Student: This site mixes greasy helical side chains with charged groups, amides and exposed backbone. How does a nanobody cover the greasy parts while satisfying the polar ones? The target is an integrase from an unclassified Sulfitobacter, possibly just one domain of it.

Target: MTISYRSIGPDGRHPMTGVLLNPYAIRRKFFTFDDAVTIWIMRLQCEDYVVIQHFMGACSYRIAEVLSGEVHPDAKNEAIRRLTC

Starting nanobody: QVQLVESGGGLVQAGDSLTLSCAASGRTSSVAAFGWFRQHPGKEREFVASIVWINGSTYYADSVKGRFTISRDDVKNMVYLQMNSLKPEDTAVYYCAAMLALSRVRRASNYNYWGQGTQVTVSS

This is the structural model for those sequences.
């Protein structure tokens, strides 16, 4: 699995949201809004689902809930806004 | 890999309307945004309009706001540029472009695939 350097900053955090992306130190059962925005930013920047799951330290079902809009439905448009401004 | 083919360019009079079309083929499901750029003789390409595919957000250069409209047909993978109230200053080669990784839509360097261009000439 190839981890994109672009997705993780020098402090182990996503550069646009500050969310910690260290998969070995973080296990997430639930996502905050900032977590959901981070998932969408990585997805819209072409990260593989497996890489997103790895960085977020969460099961695939939790990622799918965000990407389907079931959880944090406003995160998609916020991610688009941050990427395109 | 995405192929883009523009059509609909031509010679028109100032004040006329014209619709440009961009047909996208190949791995179009990977495209995050489409854009229209134009290039005047001897100048760099400049941003005209863009549309973010997933949520339909649109963006325009100030020089075309209120006159040009970008739209899409998701089923046909078509992107359109409706150009109204055309001016001689709109004379240029118009390019359709596709962006894979979503980022600032006004920057030509962020677009991965480009069409061959279609000439629009607006006479006074």
């Amino acid at each position: 699995m190839t981890i994109s350097y672009r997705s993780i900053g020098p402090d182990g955090r996503h550069p646009m949201t500050g969310v910690l992306l260290n998969p070995y130190a973080i296990r997430r059962k639930f996502f905050t809004f900032d977590d959901a925005v981070t998932i969408w930013i990585m997805r819209l920047q072409c990260e593989d689902y497996v890489v997103i799951q790895h960085f977020m330290g969460a099961c695939s079902y939790r990622i799918a809930e965000v990407l389907s809009g079931e959880v944090h439905p406003d995160a998609k448009n916020e991610a688009i806004r941050r990427l395109t401004c | 890999q995405v192929q883009l083919v523009e059509s609909g360019g031509g010679l028109v009079q100032a004040g006329d309307s014209l619709t440009l079309s961009c047909a996208a083929s190949g791995r179009t499901s990977s495209v995050a945004a489409f854009g229209w750029f134009r290039q005047h003789p001897g100048k760099e390409r400049e941003f005209v309009a863009s549309i973010v595919w997933i949520n339909g957000s649109t963006y325009y250069a100030d020089s075309v706001k209120g006159r040009f409209t970008i739209s899409r047909d998701d089923v046909k993978n078509m992107v359109y540029l409706q150009m109204n109230s055309l001016k001689p200053e709109d004379t240029a080669v118009y390019y359709c472009a596709a962006m894979l990784a979503l980022s600032r839509v006004r920057r030509a360097s962020n677009y991965n695939y480009w069409g061959q261009g279609t000439q629009v000439t607006v006479s006074s």

Tutor: It takes both shape and well-placed hydrogen bonds. All the structures and outcomes here are computed predictions, with nothing measured in a lab. Numbering runs sequentially along each chain, without an antibody scheme. Each mutant is built on, and compared with, the best design so far, the incumbent.

Student: What about W53S/I54Q in the binder's CDR2? W53 has no steady contact, while I54 rests against the target's W40, K76 and I80.

Tutor: Computed binding goes up, and both replacements are kept. S53 stays out of contact. Q54 lies against target W40, L44 and K76 and adds a backbone hydrogen bond to K76. Glutamine may suit this partly polar spot, though the two replacements share the credit.

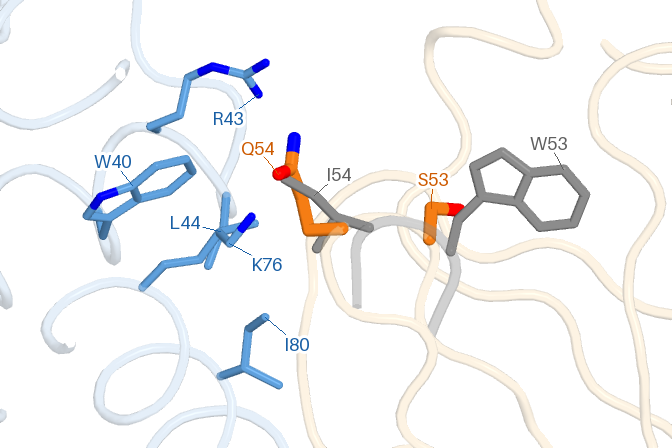
I54Q/W53S near target W40, L44 and K76, with old side chains gray, new ones orange and target residues blue. Only one of the repeated predictions is pictured each time, with dashes for its possible hydrogen bonds; a bond that most other predictions lack is treated as absent in the text.

Student: And Y59S/L102V? Binder Y59 hydrogen-bonds to target T84. L102, in CDR3, nestles among target L44, I80, L83 and T84, and its backbone bonds to L44 and Q45.

Tutor: Predicted affinity is lower. S59 loses T84, and V102 touches only L44 and L83, without those backbone bonds. Binder V105 gains a backbone bond with T84, but Q54 and A101 lose contacts. Both new side chains are probably too short.

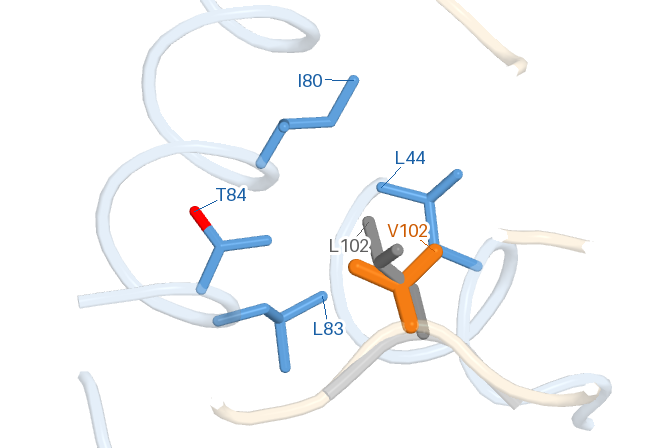
L102V with target L44, I80, L83 and T84.

Student: N55Q lengthens a CDR2 residue that hydrogen-bonds to target N77 and leans on I80. What follows?

Tutor: It is predicted to destabilize the complex severely, and no reliable binding pose emerges. The amide survives, so the likely issue is that one extra carbon misplaces it.

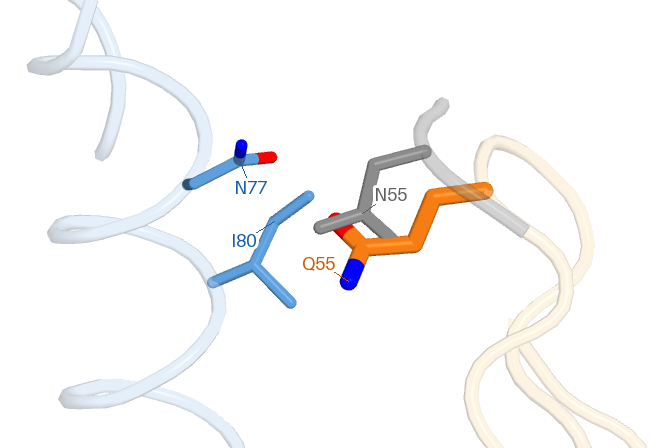
N55Q beside target N77 and I80.

Student: How does L100F fare? This CDR3 leucine only grazes target L44 and C46.

Tutor: Computed binding is essentially unchanged, so the incumbent stays. F100 grazes the same residues, and binder Q54 loses its backbone bond to K76. The ring seems to find nothing more to cover.

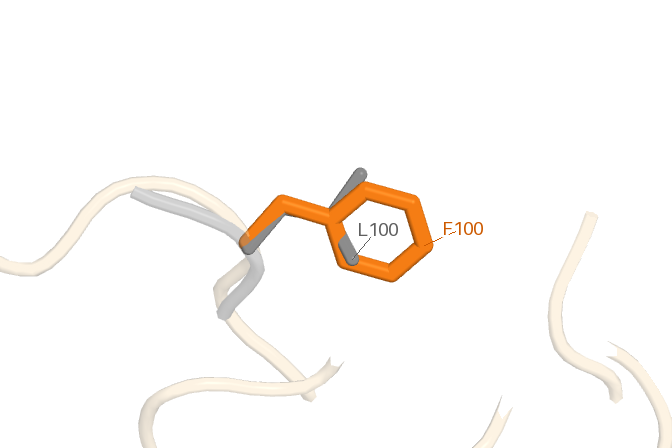
L100F, with no target residue near enough to draw.

Student: Take L102F/R104Q. L102 sits in its nonpolar cluster, while binder R104 pairs backbones with target L83 and hydrogen-bonds to the backbone of C85.

Tutor: That mutant is predicted to bind far worse, with no trustworthy placement. A ring may crowd the leucine's space, or glutamine may fail to replace arginine's reach; the pair cannot tell us which.

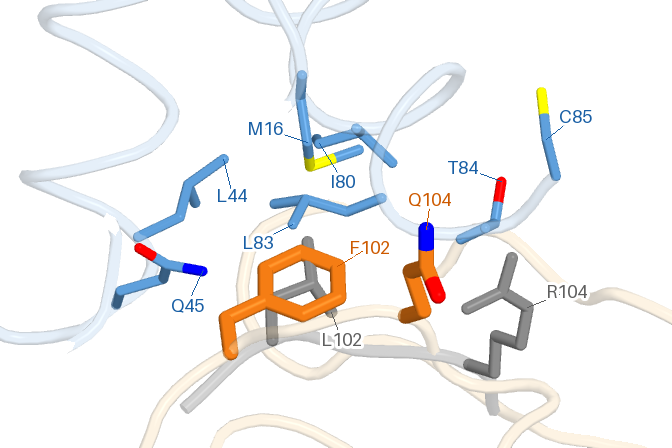
L102F/R104Q among target L44, Q45, I80, L83, T84 and C85.

Student: What does V52P do? That CDR2 valine presses against target I80.

Tutor: Computed binding goes down steeply, and the binder's position becomes uncertain. Proline is nonpolar too, but it restricts the backbone and lacks an amide hydrogen, so it may distort the loop carrying binder Q54 and N55.

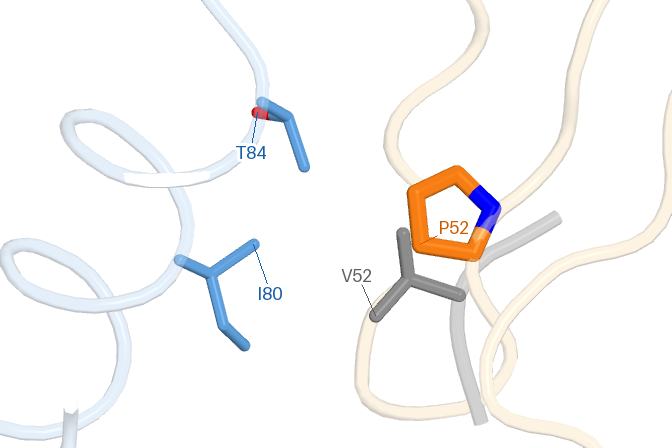
V52P near target I80 and T84.

Student: In CDR1, A32 makes no lasting contact with the target. What comes of A32N?

Tutor: It is predicted to boost binding and joins the incumbent. N32 lies against target L44 and hydrogen-bonds to its backbone. The small amide apparently reaches a polar partner that alanine cannot use, and this time a single replacement is responsible.

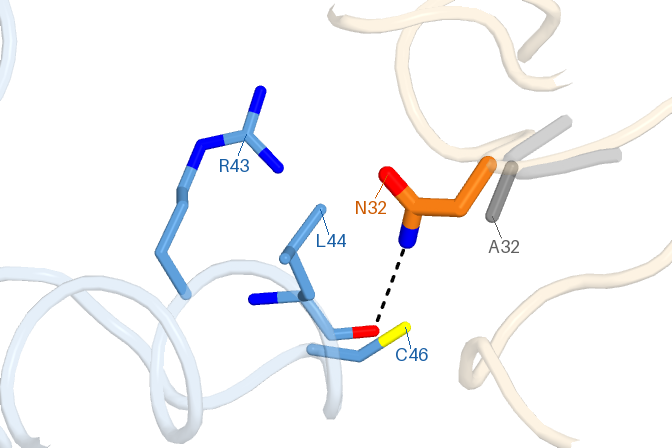
A32N facing target R43, L44 and C46.

Student: And S103T/V105Q in CDR3? S103 brushes target L83 and T84, and V105 now only brushes T84.

Tutor: Predicted affinity is higher, so both are carried forward. T103 and Q105 touch the target just as lightly, leaving the gain unexplained by contacts. An effect on loop shape or solvent exposure is only a guess.

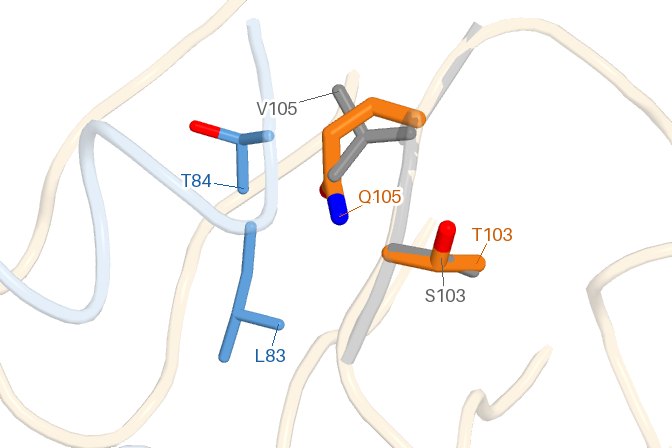
S103T/V105Q beside target L83 and T84.

Student: Consider L100V/L102Y. L100 skims target L44 and C46, while L102 fits among L44, I80, L83 and T84.

Tutor: The pair is predicted to diminish binding greatly, and no convincing complex forms in the prediction. Tyrosine would push a large ring and a hydroxyl into a greasy space, although V100 may contribute.

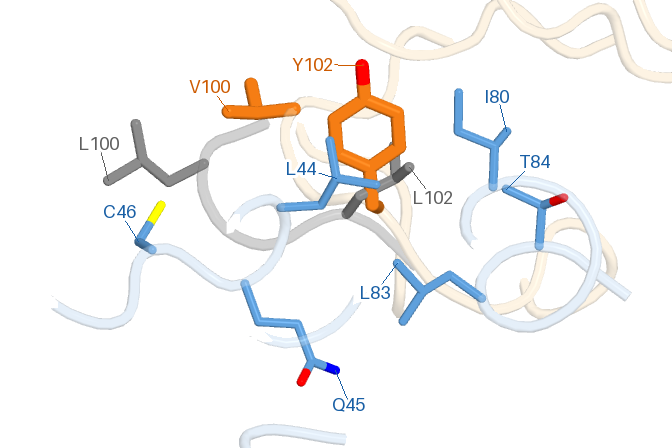
L102Y/L100V with target L44, Q45, C46, I80, L83 and T84.

Student: What about S29W/N55S? S29, in CDR1, hardly meets target R43; N55 holds N77 and I80.

Tutor: Predicted affinity is far lower, without a dependable pose. Serine may be too short to bridge to N77, which would fit a need for asparagine's exact length. The bulky tryptophan could also interfere.

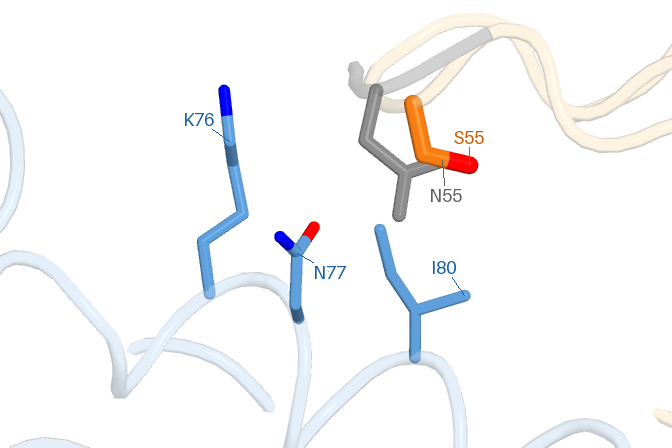
N55S near target K76, N77 and I80.

Student: Q54I/Q105V restores two starting residues. Q54 contacts target W40, L44 and K76, and Q105 lightly touches T84. What happens?

Tutor: Computed binding goes down sharply. I54 returns to W40, K76 and I80, giving up L44 and the backbone bond to K76, while V105 stays marginal. This supports keeping the glutamines without separating their contributions.

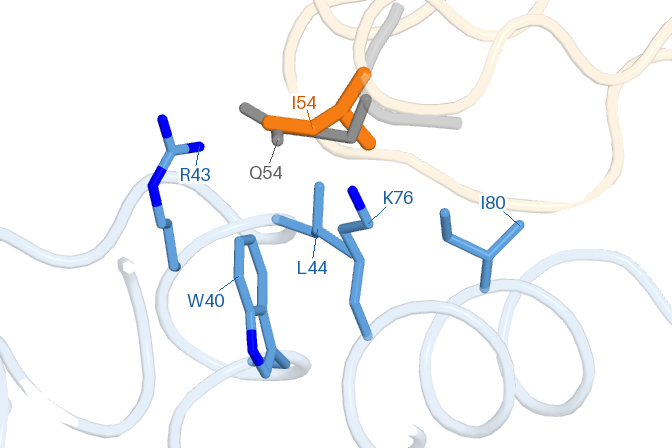
Q54I with target W40, R43, L44, K76 and I80.

Student: And N32S/L100M? Binder N32 now hydrogen-bonds to target R43 as well as the L44 backbone, and rests on L44. L100 remains peripheral.

Tutor: Together they are predicted to destabilize the complex badly. S32 has no steady contact, and M100 only grazes L44 and C46. Serine's shorter reach is the likelier cause, though methionine is not cleared.

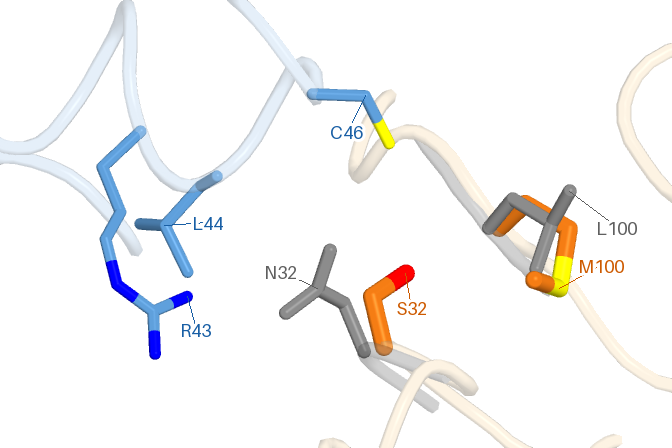
N32S/L100M near target R43, L44 and C46.

Student: Suppose L100I comes alone, at that same faint contact with target L44 and C46?

Tutor: It is predicted to bind worse. I100 skims the same residues, so the contacts offer no explanation. Since phenylalanine is tolerated, branching next to the backbone may disturb CDR3.

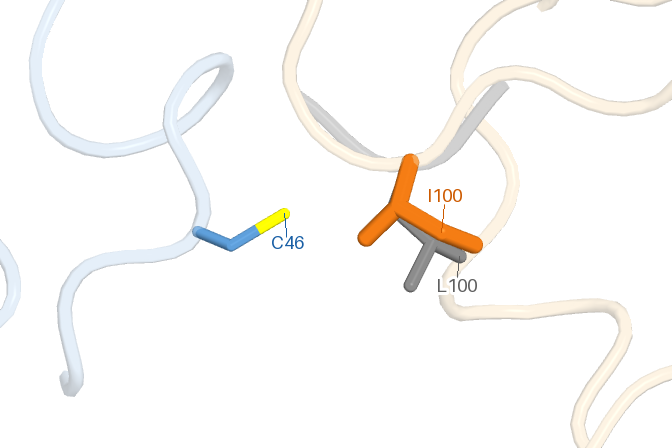
L100I beside target C46.

Student: How about A101T/L102I? Binder A101 sits against target Q45, next to L102 with its cluster and backbone bonds.

Tutor: Predicted affinity falls a long way. T101 leaves Q45; I102 keeps L44, I80 and T84 but loses L83 and both backbone bonds. Binder N32 slips off L44, and V52 trades I80 for T84. Q54 gains a bond to K76 and Y59 settles against T84, evidently without compensating. Two adjacent branched residues may shift the loop.

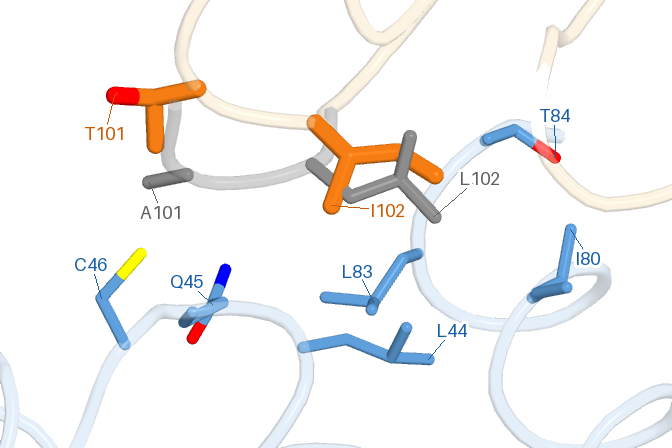
L102I/A101T with target L44, Q45, C46, I80, L83 and T84.

Student: What of S30F/N55E? S30, in CDR1, just brushes target C46, and N55 is the partner of N77.

Tutor: This is predicted to diminish binding heavily, leaving the docking unresolved. Glutamate is longer than asparagine, charged, and unable to donate a side-chain hydrogen bond. That plausibly hurts, but F30 could too.

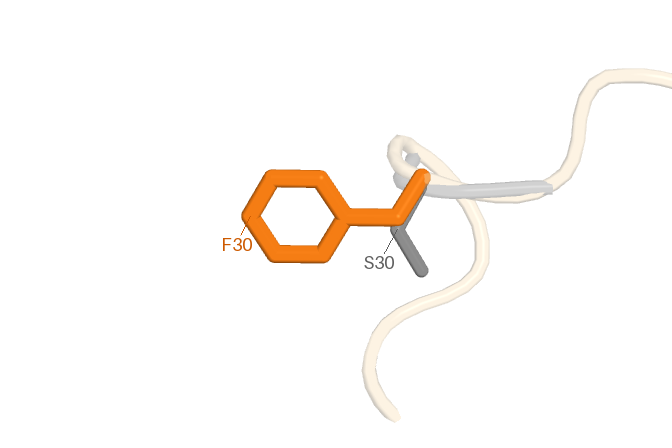
S30F, laid onto the earlier design's pose, with no target residue near enough to draw.

Student: And Q54R/L100V? Q54 lies among target W40, L44 and K76, with L100 at the fringe.

Tutor: The mutant is predicted to bind much worse. R54 keeps W40, L44 and the backbone bond to K76, but brings positive charge close to target R43. V100 remains marginal, and binder N32 no longer rests on L44. Charge repulsion is a likely factor, perhaps alongside valine's branching.

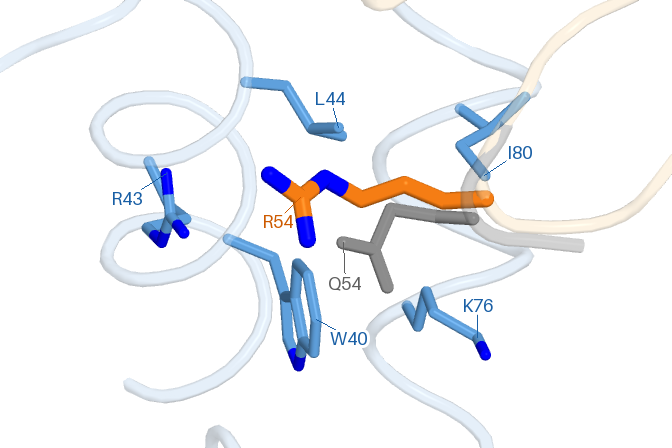
Q54R among target W40, R43, L44, K76 and I80.

Student: Y59T/L102I changes the binder's hydrogen-bond partner for target T84 and the leucine among L44, I80, L83 and T84. How does it do?

Tutor: Computed binding goes down markedly. T59 makes no steady contact. I102 keeps the backbone bonds here but misses I80, and binder N32 loses its packing against L44. Tyrosine's reach and leucine's shape may both matter.

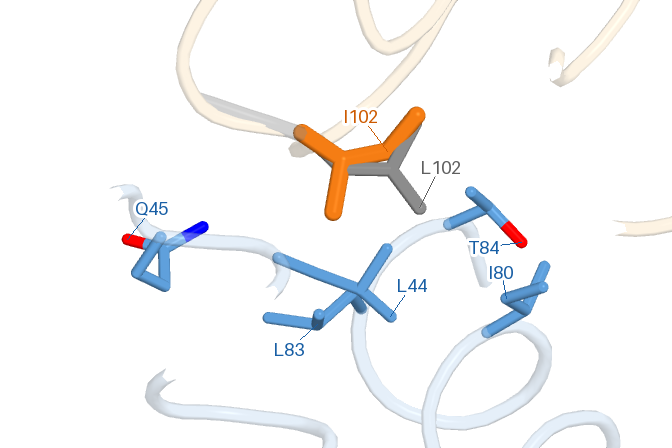
L102I with target L44, Q45, I80, L83 and T84.

Student: What if L102W alone alters that residue between target L44, I80, L83 and T84?

Tutor: It is predicted to destabilize the complex profoundly, and no credible pose remains. The indole is probably too large. With the other replacements here, this suggests a space that fits leucine closely.

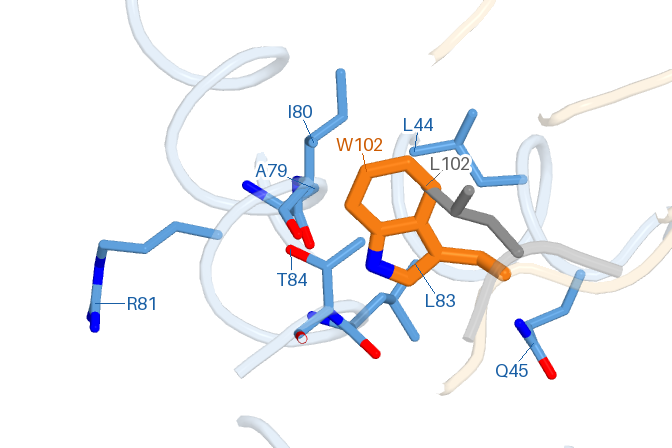
L102W, laid onto the earlier design's pose, among target L44, Q45, I80, L83 and T84.

Student: And N32I, where asparagine touches target L44 and bonds to its backbone and to R43?

Tutor: Predicted affinity is much lower. I32 still touches L44 but makes neither hydrogen bond. Binder Y59 gains packing against T84, while Q54 loses W40. Nonpolar contact alone seems a poor substitute for the amide.

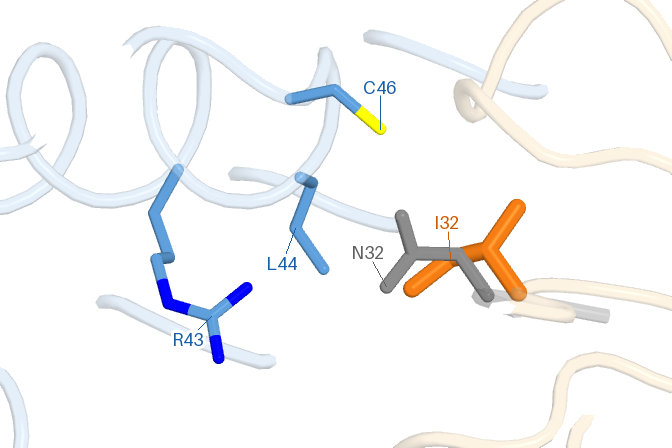
N32I facing target R43, L44 and C46.

Student: Which design comes out best overall?

Tutor: The one carrying A32N/W53S/I54Q/S103T/V105Q. It is predicted to bind far better than the start, with a confidently modelled interface.

Final nanobody: QVQLVESGGGLVQAGDSLTLSCAASGRTSSVNAFGWFRQHPGKEREFVASIVSQNGSTYYADSVKGRFTISRDDVKNMVYLQMNSLKPEDTAVYYCAAMLALTRQRRASNYNYWGQGTQVTVSS

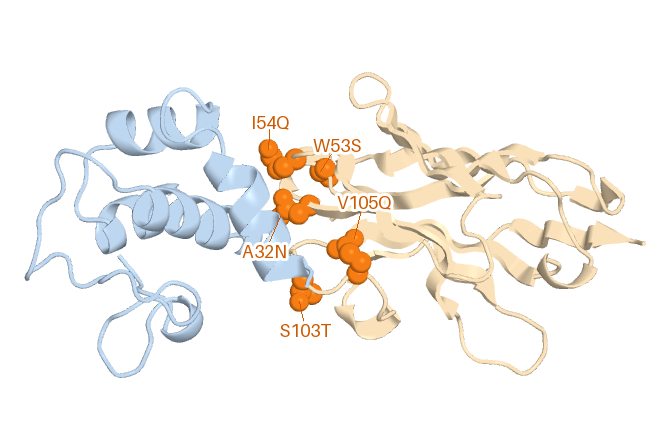
The whole final complex, with the target pale blue, the binder pale orange and side chains that differ from the start as orange spheres.

Student: So what does this target want from a binder?

Tutor: The predictions favor leucine at binder position 102, filling the space among target L44, I80, L83 and T84 while its backbone bonds to L44 and Q45. Beside it, small A101 meets Q45, and V52 covers I80.

Around that core they favor neutral polar groups of matching length: binder N32 for target R43 and the L44 backbone, Q54 for W40, L44 and K76, N55 for N77, and Y59 for T84. S53, T103 and Q105 accompany predicted gains, though none is isolated.

They disfavor tryptophan at 102, proline at 52, glutamine at 55, and isoleucine at 32 or 100. Evidence from paired replacements also argues against other rings or beta-branched residues at 102, shorter side chains at 32, 55 or 59, glutamate at 55, and positive charge at 54 near the target's R43.